# Tuning a minibinder against a helix-turn-helix domain

The target is a helix-turn-helix domain protein from Micrococcales, and the starting design is a 94-residue minibinder. Every structure and binding effect described here is computed, and none has been measured.

Target sequence: MLTTVRELGAALRDARRASGLSQEALAERAGVSRPWLSRLETAANPGAELRKVLDVLTALGLAVKLGPSPKPAFDDDTDPFADMFGDQT

Starting design: SNPPPYGMELIPLEEAREYLKNGVPPGYLVFSAEQRENIDEIVKEILKATAESEKYPESVREAAKKILEKGKGLKFLELAVNNPEFLKEVAKKL

In silico complex, binder last:
């Protein structure tokens, strides 16, 4: 679960690398410049237009979902008693 | 126990299409380029309304103003996931 622009940029970079794409190849596919994409991946451009970010994600076959998450699916909770009551807000 | 954490998640585009077709779960937002070509305008209008709304704490109102003034549209996502009541209101509008 991502909570910052920095974490989002890192997750995007990980997805790009997992797809085997260079920054240049992804940037061309998404219609952005490679320097712009580099700044997004390193959170050097927190003012990035959301539409361009979504275009990059679409070129990777991805979208973004925001909302509550009870927990990550793996061994995310090393203290099971911390979430004893679940969906508390 | 703690309230559930809010955040953002990268999901497969096909999963996003299913949500947008069948209904996004209450309290969630889903964004893809395929269905929100005017998203930056929508975000700008939401932030304007937020900056003037007394339902939000001053910290949220000031953050919305700064995002608008500085052109930090991507920071909208951070504001939403760090302020669940704001995220819920945005989800109702979208």

The binder's first strand pairs with the target's strand from Ala63 to Gly67, and its second strand hydrogen-bonds to target Val64 and Leu66. Binder helix 2 lies by target Leu50 and Arg51, while helix 4 reaches target Val5 and the loop around Pro46. Each round mutates the working design, the best so far, and is compared with it. Mutations always refer to the binder.

## Round 1

V24P/K70E/K72E is predicted to be harmless, ranking level with the start. Binder positions 24 and 70 have no lasting contact with the target before or after. Position 72 reverses its charge and moves from target Gly47 to Pro46, neither of which offers a charged partner. The start remains the working design.

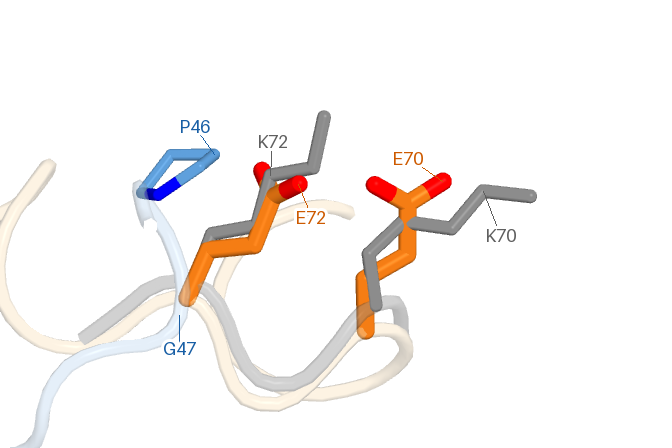
K72E and K70E near target Pro46 and Gly47, with old side chains gray, new ones orange and target residues blue. Each close-up shows one of several predicted models, with close polar atoms joined by dashes; a bond that most other predictions lack is treated as absent in the text.

## Round 2

I39Y/K72E ranks about the same and is not kept. In helix 2, the binder's Ile39 touches target Leu50 and Arg51, whereas the tyrosine lies against Leu50 and Leu54. An aromatic ring suits those leucines, but binder Glu37 loses its backbone hydrogen bond to target Arg51, so gains and losses may cancel.

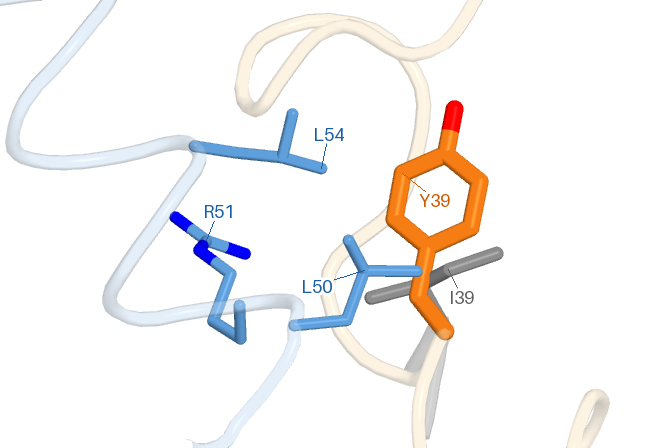
I39Y beside target Leu50, Arg51 and Leu54.

## Round 3

L10P/K75E makes no real difference to the prediction and is set aside. Leu10, in the binder's first strand, nestles among target Leu8, Ala11, Leu57, Leu62 and Val64, while proline reaches only Leu2. Binder position 75 still touches target Pro46. The contacts don't explain why giving up so much hydrophobic packing is tolerated.

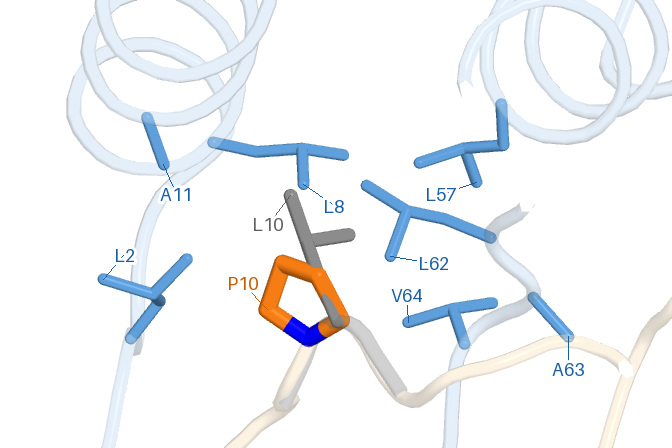
L10P with target Leu2, Leu8, Ala11, Leu57, Leu62, Ala63 and Val64.

## Round 4

L29Q/L74K/V81G ranks far worse and is dropped. The binder's Leu74 sits against target Val5, Ala48 and Val53, but lysine only grazes Ala48 and loses the backbone hydrogen bond to it. Binder Gly81 gives up valine's contacts with target Thr3 and Leu66, and Gln29 keeps only its backbone bond to Leu66. Stripping three hydrophobic side chains is the likely cause, though their shares can't be separated.

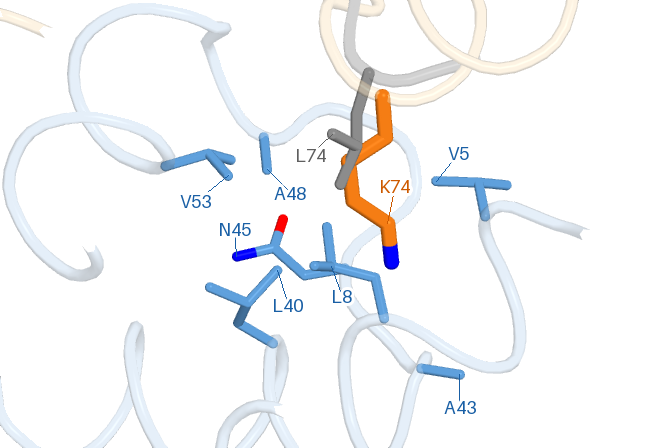
L74K among target Val5, Leu8, Leu40, Ala43, Asn45, Ala48 and Val53.

## Round 5

L13F/G73Y comes out even in the prediction. Phe13, in the binder's helix 1, keeps the backbone bond to target Gly61 and extends to Thr58. In helix 4, binder Tyr73 and Leu74 form backbone bonds to target Pro46, while Leu74 loses its bond to Ala48. This looks like an even trade, and neither mutation is kept.

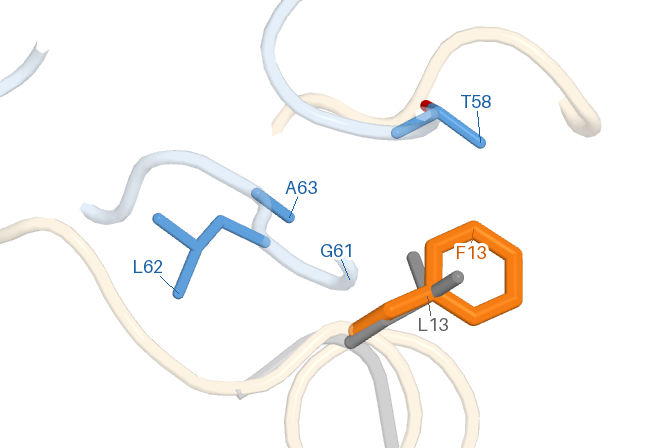
L13F next to target Thr58, Gly61, Leu62 and Ala63.

## Round 6

L10Q/A16L/V30A is predicted to be very harmful and is discarded. The variant can't be placed reliably on the target, so its contacts are unknown. Glutamine brings a polar group to binder Leu10's hydrophobic site, leucine adds bulk near target Ala63, and alanine shortens a side chain that touches target Lys65. Any of these could contribute, as could disruption of the binder's fold.

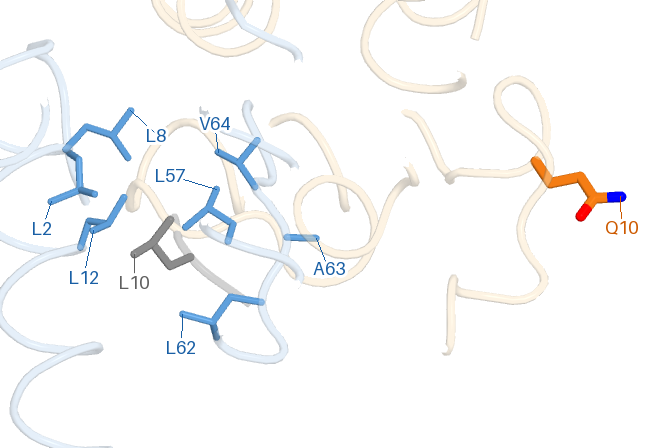
L10Q laid onto the earlier design's pose, with target Leu2, Leu8, Leu12, Leu57, Leu62, Ala63 and Val64.

## Round 7

L74K/N82I comes out behind in the prediction and is not kept. The pose shifts, binder Lys74 finds no stable partner, and Ile82 only brushes target Thr3, Leu8 and Leu66. Both variants carrying L74K have ranked worse, which suggests that a charge fits poorly beside target Val5 and Val53, although neither tests it alone.

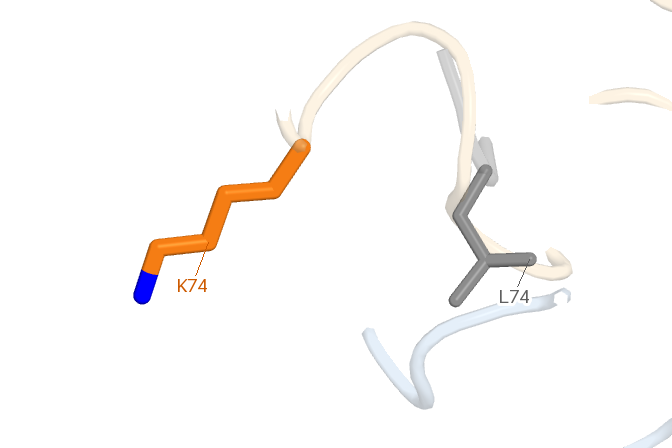
L74K with the old binder laid onto the new pose, where no target residue is close enough to be drawn.

## Round 8

L13M/F31I is predicted to be harmless but no better, so the start stays. Binder Met13 trades target Leu62 for Thr58 and Ala63. In the second strand, Ile31 loses phenylalanine's side-chain contact with target Val64 but keeps the backbone bond, along with its contacts to Leu54 and Leu66. A smaller hydrophobic residue seems to suffice here.

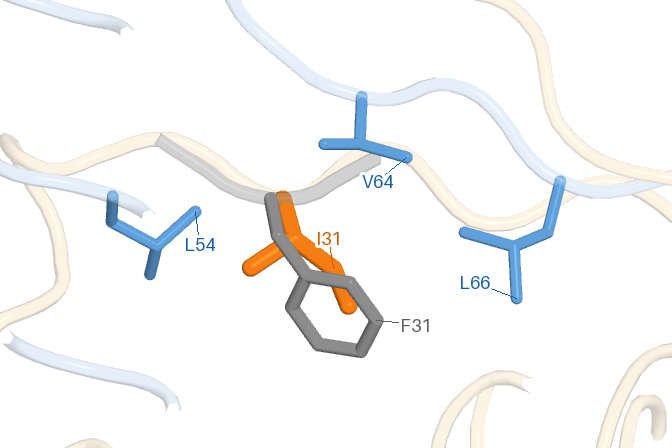
F31I facing target Leu54, Val64 and Leu66.

## Round 9

Y28E/F31L/G73Y ranks better and becomes the working design. Glu28, in a binder loop, forms a salt bridge with target Lys65, while binder Glu9 loses its own bridge to that lysine. Binder Leu31 holds target Leu54 and Val64 but lets go of Leu66, and Tyr73 skims Pro46. Binder Ile39 and Leu74 also gain contacts with target Leu54 and Leu50, respectively. Closer hydrophobic packing may help, but no single mutation can take the credit.

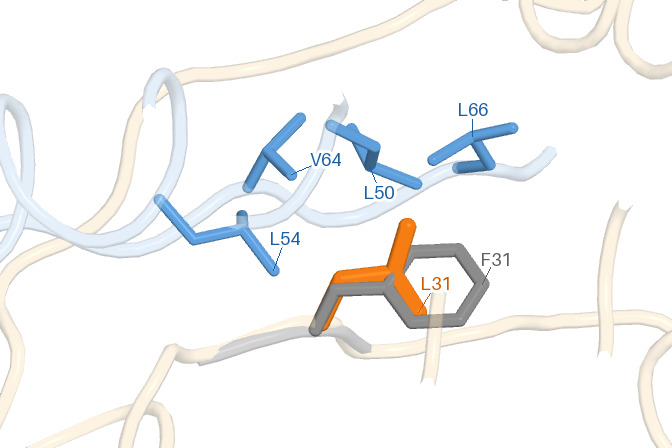
F31L with target Leu50, Leu54, Val64 and Leu66.

## Round 10

L10P/L87V is predicted to be harmful and is rejected. Binder Pro10 again leaves the patch around target Leu57 and Leu62 for Leu2, and the shorter Val87, in helix 5, no longer reaches target Leu66. Since L10P was tolerated in round 3, the cost may come from L87V, the combination or the changed background.

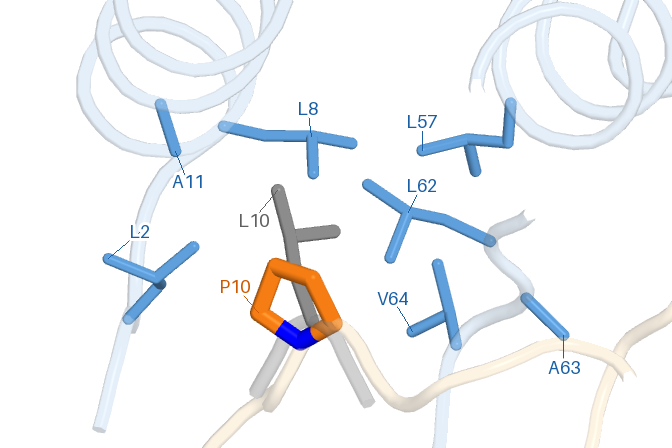
L10P against target Leu2, Leu8, Ala11, Leu57, Leu62, Ala63 and Val64.

## Round 11

E28Y/L31V/K72E ranks level with the working design and is not adopted. Restoring binder Tyr28 exchanges the salt bridge for packing against target Lys65 and a hydrogen bond to the Pro68 backbone. Binder Glu9 resumes its bridge to Lys65, which may compensate. Binder Val31 keeps target Leu54 and the backbone bond to Val64, and Glu72 stays by target Pro46.

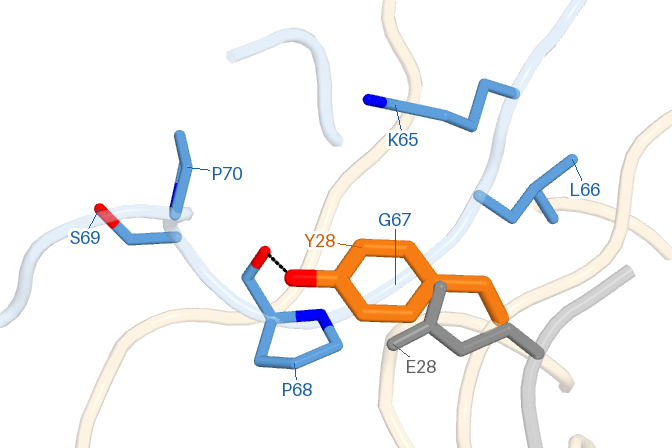
E28Y along the target stretch from Lys65 to Pro70.

## Round 12

E28Y/L31I also leaves the predicted ranking about where it was, and is not kept. Binder Tyr28 rests on target Lys65, Gly67 and Pro68, while Ile31 swaps side-chain contact with target Val64 for Leu66. No replacement salt bridge appears this time, so the one from Glu28 seems dispensable.

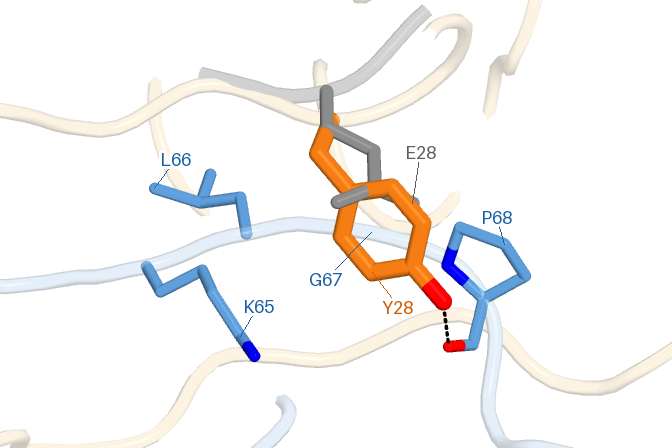
E28Y beside target Lys65, Leu66, Gly67 and Pro68.

## Round 13

Y6Q/D40W ranks worse and is dropped. Binder Gln6 still touches target Gly67 and Pro68, though without an aromatic face. In helix 2, the binder's Asp40 hydrogen-bonds to the backbone of target Leu50 and Arg51, whereas tryptophan touches only Glu49. A small carboxylate is well suited to accepting bonds from backbone amides, so losing it is a plausible cause, though Y6Q may contribute.

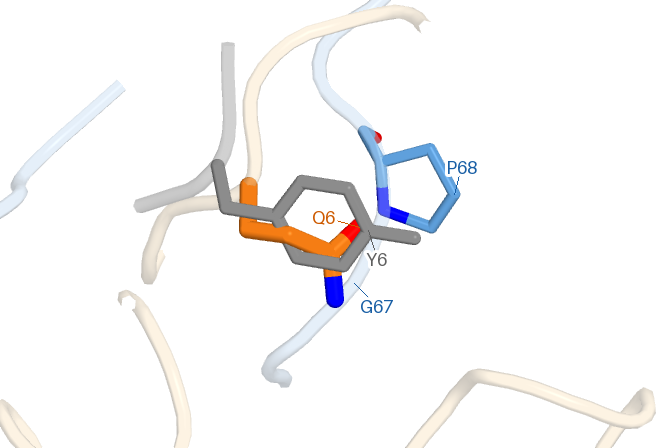
Y6Q over target Gly67 and Pro68.

## Round 14

I39Y/K72E is predicted to be helpful and joins the working design. As in round 2, binder Tyr39 lies against target Leu50 and Leu54, and Glu72 touches Pro46. This time binder Leu29 and Leu31 regain target Leu66, and Lys75 regains Pro46. The same pair was neutral on the starting design, so its benefit appears to depend on the round 9 mutations.

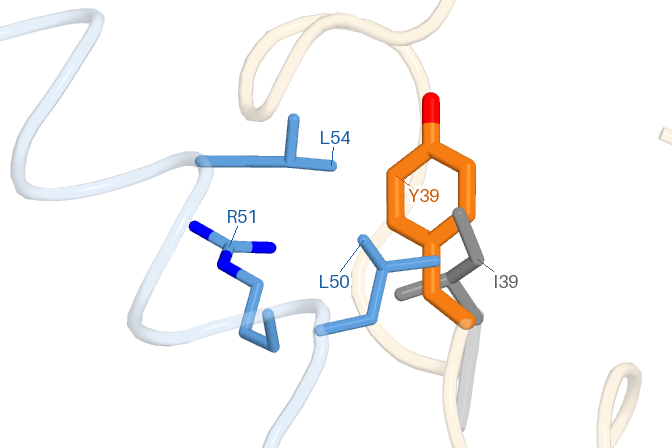
I39Y with target Leu50, Arg51 and Leu54.

## Round 15

P3Y/P4I/A80L comes out ahead in the prediction and is carried forward. Near the binder's N-terminus, Tyr3 makes no lasting target contact, and Ile4 touches target Pro68 as proline did. In helix 4, binder Leu80 meets target Leu66, which alanine hardly reached. Binder Leu77 moves from Leu66 to target Leu50, and Leu29 loses its side-chain contact with Leu66. A better hydrophobic fit could explain the gain, but A80L is not tested alone.

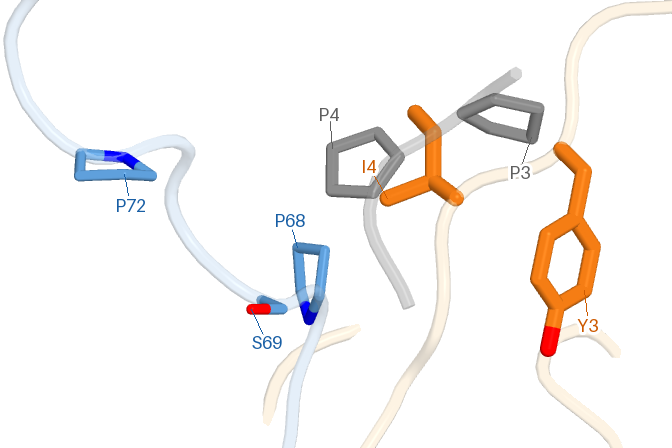
P4I and P3Y near target Pro68, Ser69 and Pro72.

## Round 16

E9F/L13Y/L87F is predicted to be neutral and is not kept. Binder Phe9 retains its backbone bond to target Lys65 and adds packing with Met1, Lys65 and Pro70. Binder Tyr13 spreads onto target Thr58 and Leu62, and Phe87 stays on Leu66. The larger rings touch more of the target without improving the ranking.

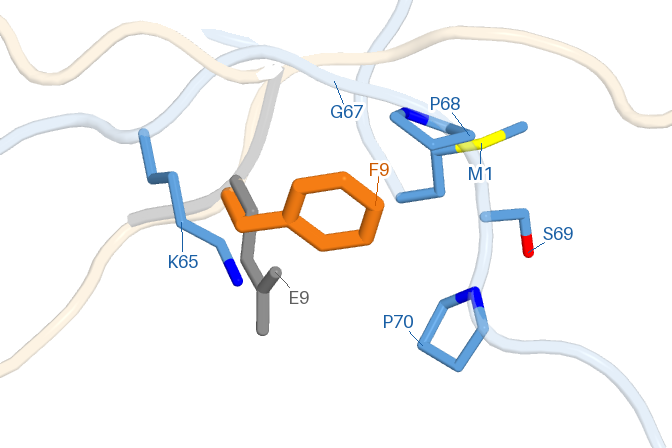
E9F with target Met1, Lys65, Gly67, Pro68, Ser69 and Pro70.

## The final design

The best design is the one from round 15, carrying P3Y/P4I/Y28E/F31L/I39Y/K72E/G73Y/A80L. It ranks far better than the start, and its interface is predicted with confidence.

Final sequence: SNYIPYGMELIPLEEAREYLKNGVPPGELVLSAEQRENYDEIVKEILKATAESEKYPESVREAAKKILEKGEYLKFLELLVNNPEFLKEVAKKL

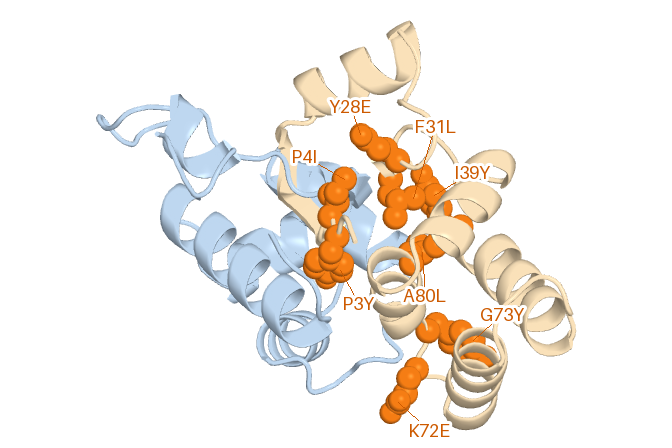
The whole final complex, with the target pale blue, the binder pale orange and side chains that differ from the start as orange spheres.

## What this target wants

The predictions favor a binder that pairs its backbone with the target from Gly61 to Ser69 and covers the neighboring hydrophobic surface. That means leucine at binder position 74 against target Val5 and Val53, and nonpolar side chains at 80, 81 and 87 around target Leu66. Target Leu50 and Leu54 suit tyrosine at binder position 39, at least alongside Glu28, Leu31 and Tyr73. Binder Asp40 is worth keeping for its bonds to the target backbone, and leucine is the safest choice at position 10.

Other binder positions look more forgiving: 31 accepts several hydrophobic residues, 28 takes glutamate or tyrosine, and extra bulk at 13 brings no evident gain. The predictions argue against lysine at 74, tryptophan at 40, glutamine at 10 and shrinking the side chains around target Leu66, though each warning comes from mutations made in combination.